Editing a minibinder against a DUF1844 protein

The target is a DUF1844 domain-containing protein from Verrucomicrobiota: MKPQPINEQELSDATRREIYSKLFLDFVMQHAQTALALLGKMPGVKASTESEPIEMDPASAKALIDQLEMIREKTRGNLSAEERELLDRSIHALHKDFLNVMETQSSSTAPNAPDHA

The starting design is a 90-residue minibinder: PSEETKRRVRELAEKSLERLGGDYEKFLEALQVYLASQPEFIVQMIEVSQAAEEFAGLEDAEEKLIEHLVENADYYLKALERFLEALEAQ

Backbone model:
Amino acid sequence: MKPQPINEQELSDATRREIYSKLFLDFVMQHAQTALALLGKMPGVKASTESEPIEMDPASAKALIDQLEMIREKTRGNLSAEERELLDRSIHALHKDFLNVMETQSSSTAPNAPDHA
Amino acid sequence: PSEETKRRVRELAEKSLERLGGDYEKFLEALQVYLASQPEFIVQMIEVSQAAEEFAGLEDAEEKLIEHLVENADYYLKALERFLEALEAQ
């Protein structure tokens, strides 16, 4: 027995909402992937040393994280639980990686450097 | 997460480890590569990598990583199911 559609307008609205939700989740995931790549944290096989390796750019990664934070604020109260959870977790995880990169860059210049003031 | 979900995630992680010869380093690398290849699991990939880095060099790193997956089982269940399926398809 197949479920009975309520009416065409309600079904169309539900389908559109599902499509937009998937697009929102993809938007967040794509931003997270790009930010992560700019932090040098994407695992995977480099194609070749002939090609330039992925260039680290923590400032651009930070800008992408800030964009996710801006979207979170502008969509406040207008996201499903799933959408809000992915967005919150993405921002939190990316912030941790950003801080780790900044700490690592500081440490790699001078481990226990006494003139660091 | 429920106790049932925690138990299932532990089972999936242990089966995946066993299929990779009980080799934690091989398991971690394969998991990270798989999750990174799946856009829907990018956050799980970031989080598992952060946990593994925290535990790197510890004698019980494997046990600590499995506990991380179990404590966050709602987040890892689907990813680990798909990972094990991918391993079994090889």
């Amino acid at each position: 027995m197949k479920p009975q559609p309520i009416n065409e307008q309600e079904l169309s609205d539900a389908t559109r909402r599902e499509i937009y939700s998937k697009l929102f989740l993809d938007f967040v995931m794509q931003h997270a992937q790009t930010a992560l790549a700019l932090l040098g944290k994407m695992p995977g096989v480099k194609a070749s040393t002939e090609s330039e390796p992925i260039e680290m750019d923590p400032a651009s990664a930070k800008a992408l994280i800030d964009q996710l934070e801006m979207i979170r604020e502008k969509t406040r109260g207008n996201l499903s639980a799933e959408e809000r959870e992915l967005l919150d977790r993405s921002i939190h995880a990316l912030h941790k990686d950003f801080l780790n990169v900044m700490e690592t860059q500081s440490s790699s210049t001078a481990p226990n450097a006494p003139d660091h003031a | 997460p429920s106790e049932e979900t925690k138990r299932r995630v532990r089972e999936l992680a242990e089966k995946s480890l066993e299929r990779l010869g009980g080799d934690y380093e091989k398991f971690l690398e394969a998991l990270q590569v798989y999750l990174a290849s799946q856009p829907e699991f990018i956050v799980q990939m970031i989080e598992v990598s952060q946990a593994a880095e925290e535990f790197a060099g510890l004698e019980d790193a494997e046990e600590k990583l499995i506990e991380h997956l179990v404590e966050n089982a709602d987040y890892y269940l689907k990813a680990l199911e798909r990972f094990l399926e991918a391993l079994e398809a090889q």

The site on the target combines a largely nonpolar patch, including Met29, Leu36 and Ala93 on helices and Met42 and Pro43 on a loop, with charged residues such as Lys41, Arg89, Lys96 and Asp97. The binder meets it mainly through helix 3, with help from helices 2 and 4. All structures and binding effects here are model predictions, and experiments might show something different. Each design is made from, and compared with, the best one so far, called the working design.

The first design changes isoleucine 46 to methionine in helix 3 and tyrosine 75 to phenylalanine in helix 4. The pair is expected to enhance affinity greatly. Met46 keeps the isoleucine's contacts with the target's Leu36 and Ala93 and also reaches Leu94, plausibly because its chain is longer and more flexible. Phe75 gives up a hydrogen bond to the target's Arg89 but still lies against it. Either edit could account for the gain, and both enter the working design.

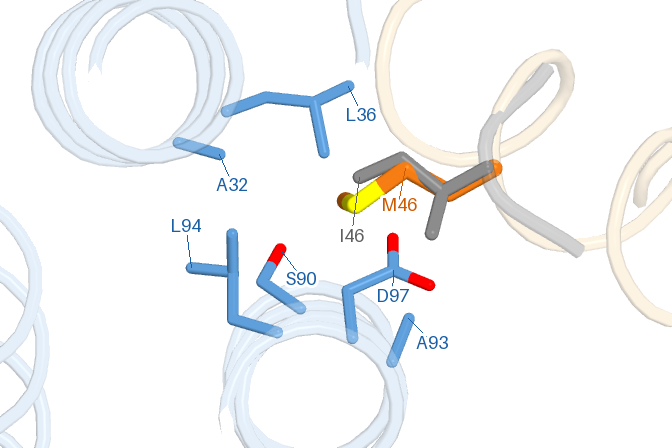
Isoleucine 46 to methionine near the target's Leu36, Ala93 and Leu94, with the old side chain in gray, the new one in orange and target residues in blue. The close-ups each come from a single predicted structure, whose polar contacts are dashed; the text counts only contacts that most of the models share.

Next come glutamate 40 to aspartate, in the loop before helix 3, and glutamate 47 to tryptophan, in the helix itself. Affinity is expected to stay about the same. Trp47 trades a salt bridge with the target's Arg89 for a hydrogen bond to its backbone, and rests against both Arg89 and His92. Asp40 loses the contact with the target's Met29 and sits near the like charge of Asp26. Gains and losses may cancel, and neither edit is kept.

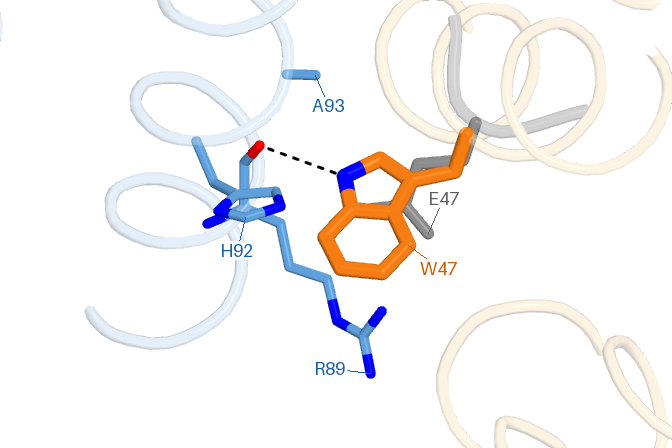
Glutamate 47 to tryptophan, beside the target's Arg89, His92 and Ala93.

Changing valine 43 to tyrosine in helix 3 is expected to reduce affinity sharply. The valine nestles among the target's Leu86, Arg89 and Ser90, whereas the tyrosine version cannot be placed reliably on the target. A space that suits a small branched side chain probably has no room for an aromatic ring. Val43 stays.

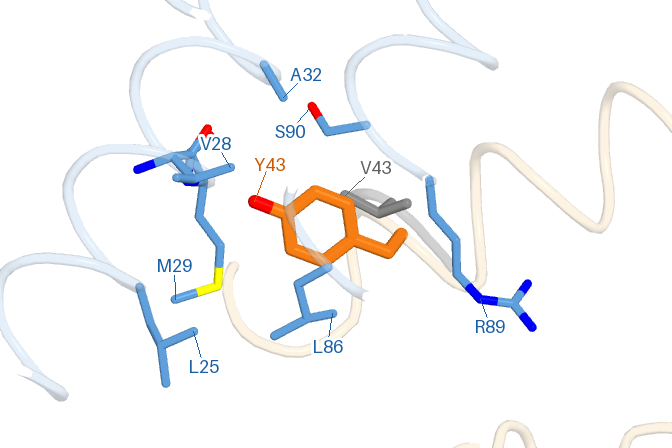
Valine 43 to tyrosine, among the target's Met29, Leu86, Arg89 and Ser90.

Another design pairs glutamate 47 to lysine with glutamine 50 to tryptophan, both in helix 3. These edits are expected to reduce affinity greatly. In the working design, Glu47 forms a salt bridge with the target's Arg89, and Gln50 hydrogen-bonds to the target's Asp97 and the backbone of Ala93. The variant has no dependable bound structure. Lysine would bring a positive charge toward the arginine and tryptophan would replace a polar amide with a bulky ring, so either might be responsible. Both are dropped.

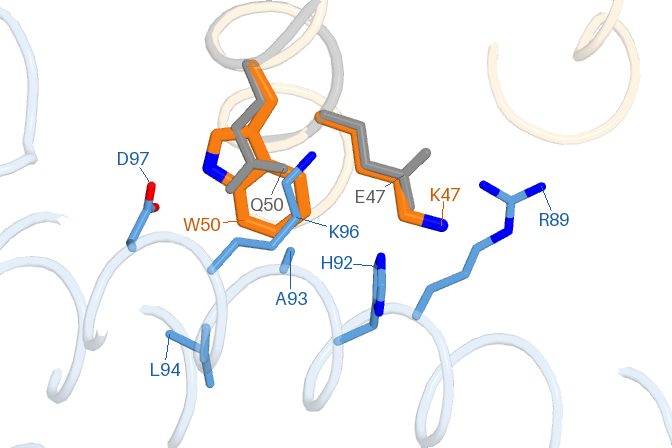
Glutamate 47 to lysine and glutamine 50 to tryptophan, laid onto the earlier design's pose near the target's Arg89, Ala93, Lys96 and Asp97.

Alanine 36 to lysine in helix 2, together with asparagine 72 to leucine in helix 4, is expected to reduce affinity by a wide margin. Ala36 touches the target's Pro43, while Lys36 meets Met42 instead. Leu72 leans on the target's Arg89 but cannot make the asparagine's hydrogen bond. Elsewhere, the binder's Met45 loses Pro43 and Glu47 loses its salt bridge, although Phe75 gains contact with the target's Glu85. The pair seems to disturb the fit at both the target's loop and Arg89, and is set aside.

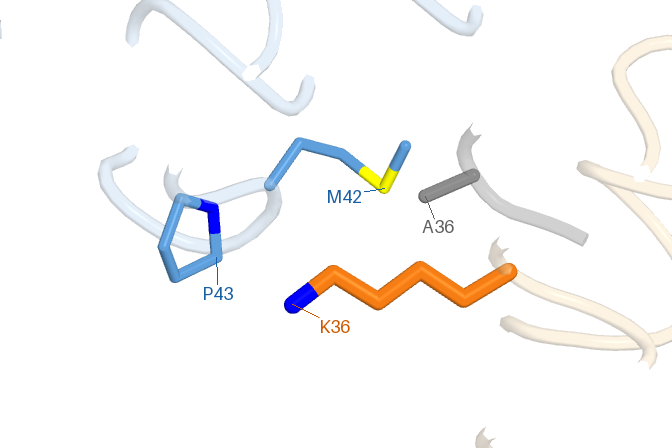
Alanine 36 to lysine, next to the target's Met42 and Pro43.

Methionine 46 to leucine, made alone, is expected to reduce affinity steeply. The methionine lies against the target's Leu36, Ala93 and Leu94, but with leucine no convincing binding arrangement emerges. Both are hydrophobic and similar in size, so shape is the likely difference: leucine's forked end may not fit where an unbranched chain can. The working design keeps Met46.

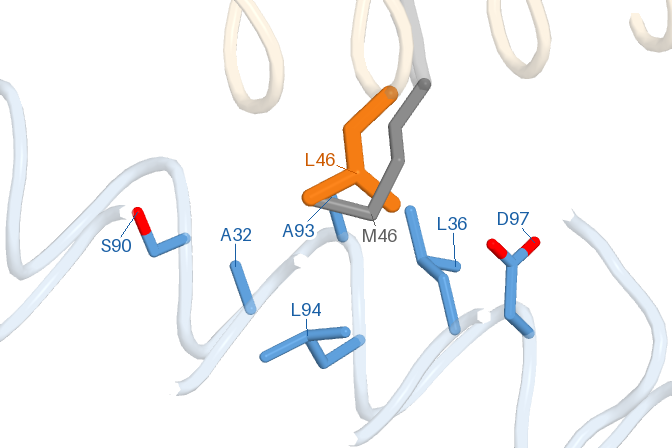
Methionine 46 to leucine, with the target's Leu36, Ala93 and Leu94.

In the loop before helix 3, proline 39 to alanine is expected to leave affinity essentially unchanged. Either residue only grazes the target's Met29 and Gln33, which suggests that the proline ring contributes little to the interface. The edit is not carried forward.

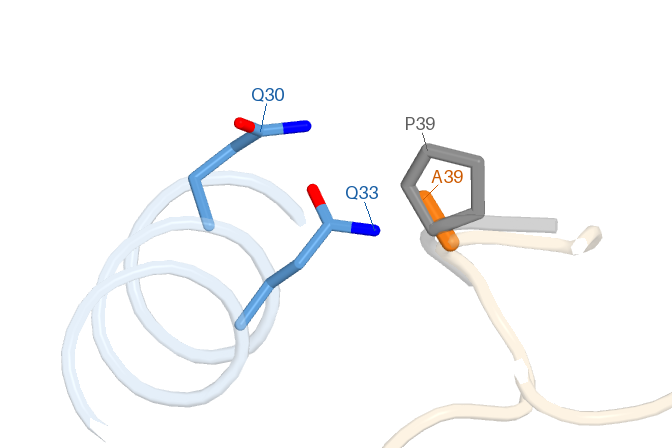
Proline 39 to alanine, near the target's Gln30 and Gln33.

The next design combines alanine 36 to leucine with glutamine 50 to lysine. It is expected to reduce affinity severely, and its position on the target is uncertain. Leucine may be too large for the spot where alanine meets the target's Pro43. Lysine could in principle pair with the target's Asp97, but it would also approach the positive Lys96 and replace the glutamine's hydrogen-bonding amide. The effects cannot be separated, and neither edit is retained.

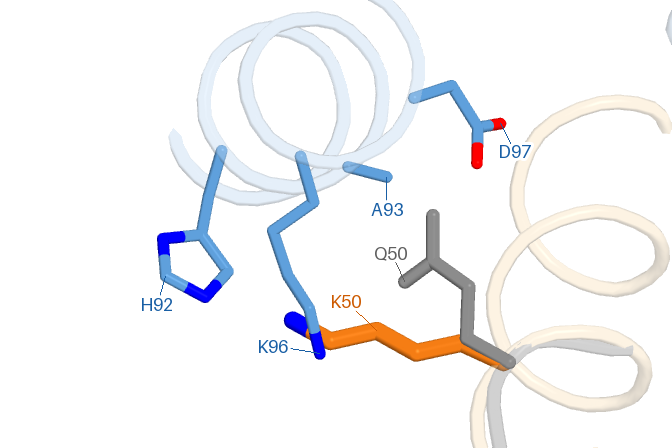
Glutamine 50 to lysine, laid onto the earlier design's pose beside the target's Ala93, Lys96 and Asp97.

Methionine 45 to tyrosine and glutamine 50 to asparagine, both in helix 3, are together expected to enhance affinity. Where Met45 touches the target's Pro43, Tyr45 covers Leu36 as well and hydrogen-bonds to the backbone of Lys41. A ring tipped with a hydroxyl suits this mix of nonpolar side chains and accessible loop backbone. The shorter Asn50 stays against the target's Lys96 but loses the hydrogen bonds to Ala93 and Asp97, and the binder's Glu40 eases away from the target's Met29. The contacts hint that tyrosine supplies the gain, though neither edit is tested alone. Both join the working design.

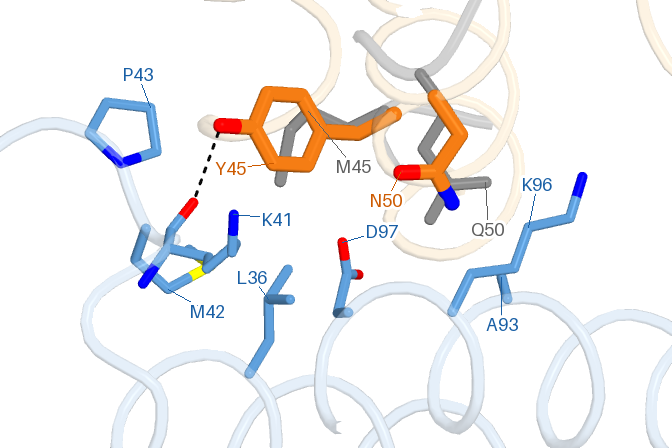
Methionine 45 to tyrosine and glutamine 50 to asparagine, with the target's Leu36, Lys41, Pro43, Lys96 and Asp97.

In helix 4, histidine 68 to phenylalanine is expected to enhance affinity. Neither side chain makes lasting contact with the target, so the contacts do not explain the result. An effect on the binder's own packing is one possibility. Phe68 becomes part of the working design.

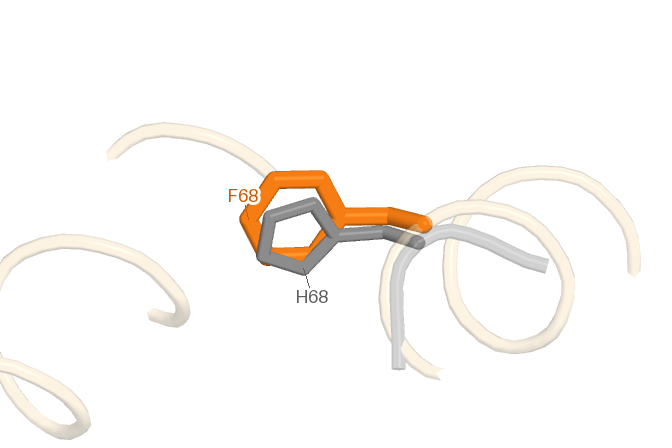
Histidine 68 to phenylalanine, with no target residue close enough to be drawn.

A design with methionine 46 to tyrosine and glutamate 47 to tyrosine is expected to reduce affinity heavily. It replaces both the flexible chain that reaches the target's Leu94 and the charge that pairs with Arg89, and it yields no trustworthy complex. Neighboring rings may be too bulky for this stretch of helix 3 to settle against the target. Both edits are discarded.

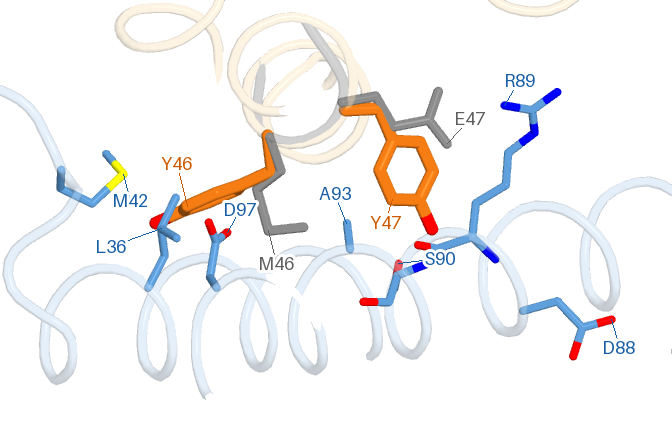
Methionine 46 to tyrosine and glutamate 47 to tyrosine, laid onto the earlier design's pose near the target's Leu36, Arg89 and Ala93.

Isoleucine 42 to glutamine, early in helix 3, is expected to reduce affinity greatly. The isoleucine fits against the target's Met29, Gln33 and Met42, and glutamine retains only Gln33. A polar amide is probably a poor substitute for hydrocarbon beside the methionines, so Ile42 remains.

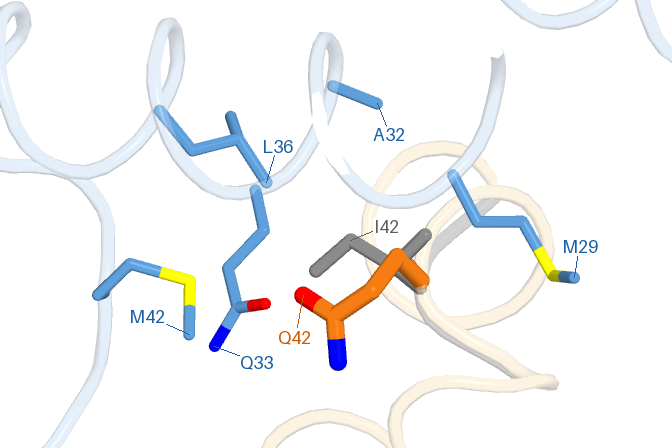
Isoleucine 42 to glutamine, among the target's Met29, Gln33 and Met42.

Changing phenylalanine 75 to aspartate is expected to reduce affinity sharply. The ring rests on the target's Leu86 and Arg89. Aspartate forms a salt bridge with Arg89, but loses Leu86 and sits close to the negative Glu85. The binder's Glu47 also loses its packing against Arg89, and Asn72 its hydrogen bond, while Ile42 picks up the target's Leu36. The new salt bridge apparently cannot repay the lost contacts and nearby repulsion. Phe75 is kept.

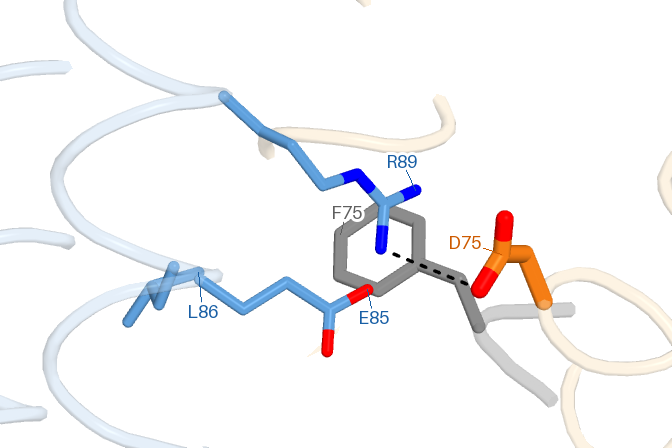
Phenylalanine 75 to aspartate, beside the target's Glu85, Leu86 and Arg89.

Another design makes the edits glutamate 40 to isoleucine and isoleucine 42 to serine. The expected result is a large reduction in affinity. Ile40 settles against the target's Met29, which the glutamate only brushes. The small, polar Ser42, however, loses the target's Met42 and hardly reaches Met29 or Gln33. As with glutamine, lost nonpolar contact at position 42 is the likely cost, and the added loop contact does not appear to make up for it. Neither edit is adopted.

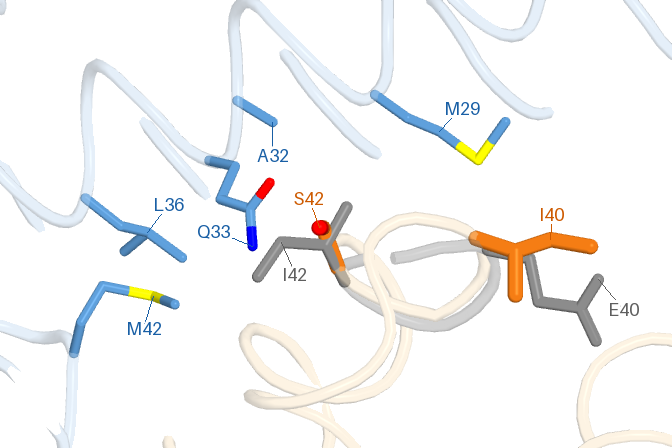
Glutamate 40 to isoleucine and isoleucine 42 to serine, with the target's Met29, Gln33 and Met42.

Tyrosine 45 to methionine and phenylalanine 75 to tyrosine, which restore two starting residues, are expected to reduce affinity. Met45 still touches the target's Leu36 and Pro43 but lacks the hydrogen bond to the Lys41 backbone. Tyr75 stays on the target's Arg89 and contacts Glu85 in place of Leu86. The result fits a role for that hydrogen bond, for the Leu86 contact, or for both. The working design is unchanged.

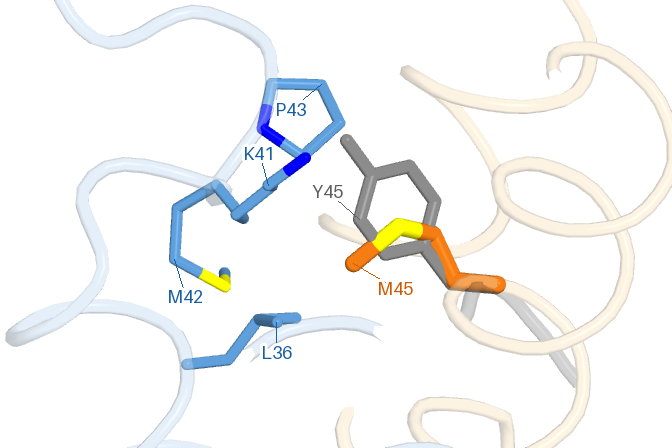
Tyrosine 45 to methionine, near the target's Leu36, Lys41, Met42 and Pro43.

On its own, methionine 46 to tyrosine is expected to reduce affinity greatly. The binder again finds no well-defined place on the target, this time with Glu47 intact, so the edit at position 46 is enough to cause that. The space by the target's Leu36, Ala93 and Leu94 probably cannot take a rigid ring. Met46 stays.

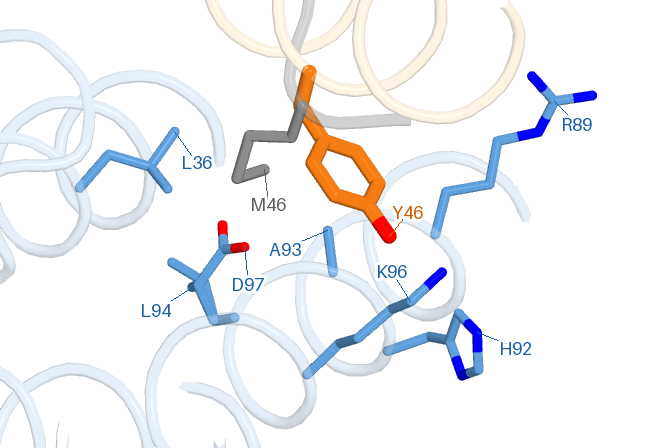
Methionine 46 to tyrosine, among the target's Leu36, Ala93, Leu94 and Asp97.

Methionine 46 to isoleucine, combined with phenylalanine 75 to lysine, is expected to reduce affinity severely, and the bound arrangement is unresolved. Isoleucine does form an interface in the starting design, although it falls short of the target's Leu94. Lysine may therefore add to the damage by removing the ring from the target's Leu86 and placing a positive charge near Arg89. Neither edit is kept.

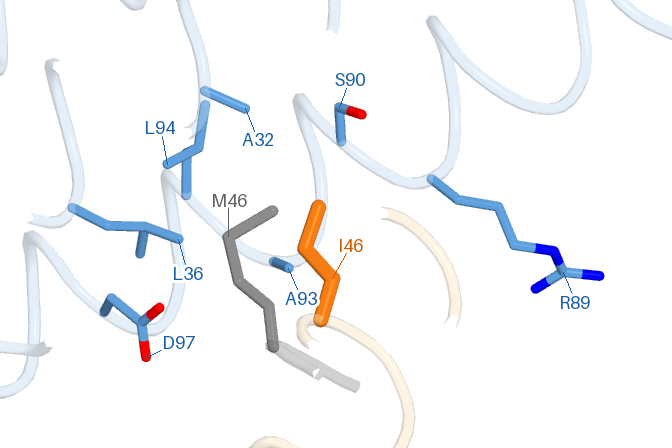
Methionine 46 to isoleucine, with the target's Leu36, Ala93 and Leu94.

The best design overall carries methionine 45 to tyrosine, isoleucine 46 to methionine, glutamine 50 to asparagine, histidine 68 to phenylalanine and tyrosine 75 to phenylalanine. Together these are expected to enhance affinity greatly over the start, and the interface is predicted with confidence.

Its sequence is: PSEETKRRVRELAEKSLERLGGDYEKFLEALQVYLASQPEFIVQYMEVSNAAEEFAGLEDAEEKLIEFLVENADFYLKALERFLEALEAQ

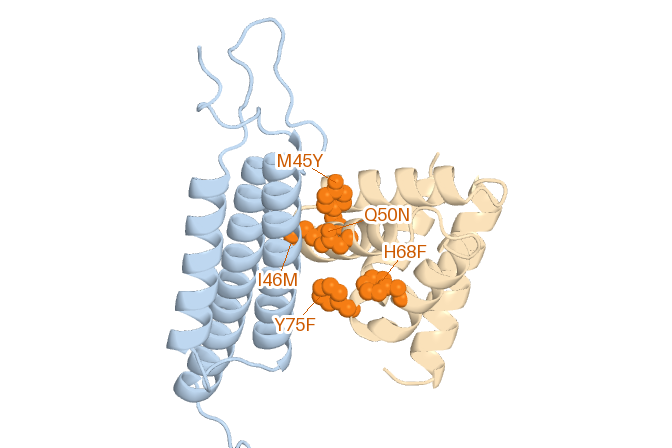
The whole final complex, with the target in pale blue, the binder in pale orange and the side chains that differ from the start as orange spheres.

Against this target, the predictions favor a closely fitted, mostly hydrophobic face on the binder's helix 3. Position 42 does best with a nonpolar side chain, isoleucine, against the target's Met29 and Met42, and position 43 with a compact valine by Leu86 and Ser90. At position 46, flexible methionine is the only residue tried that is seen to reach the target's Leu94. Tyrosine at 45, though tested only alongside other edits, appears to suit the target's loop by combining packing with a backbone hydrogen bond.

Around that face, the favored design surrounds the target's Arg89 with a salt bridge from Glu47, a hydrogen bond from Asn72 and the ring of Phe75, which also covers the target's Leu86. The binder's small Ala36 sits against the target's Pro43, its unedited Glu53 hydrogen-bonds to the target's Asn100, and its Phe68 is preferred without any steady contact. The predictions argue against polar residues at 42, tyrosine at 43 or 46, leucine at 46 and aspartate at 75. Less certainly, because the evidence comes from paired edits, they also disfavor larger side chains at 36, tryptophan or lysine at 50, and lysine at 47 or 75 beside the target's Arg89.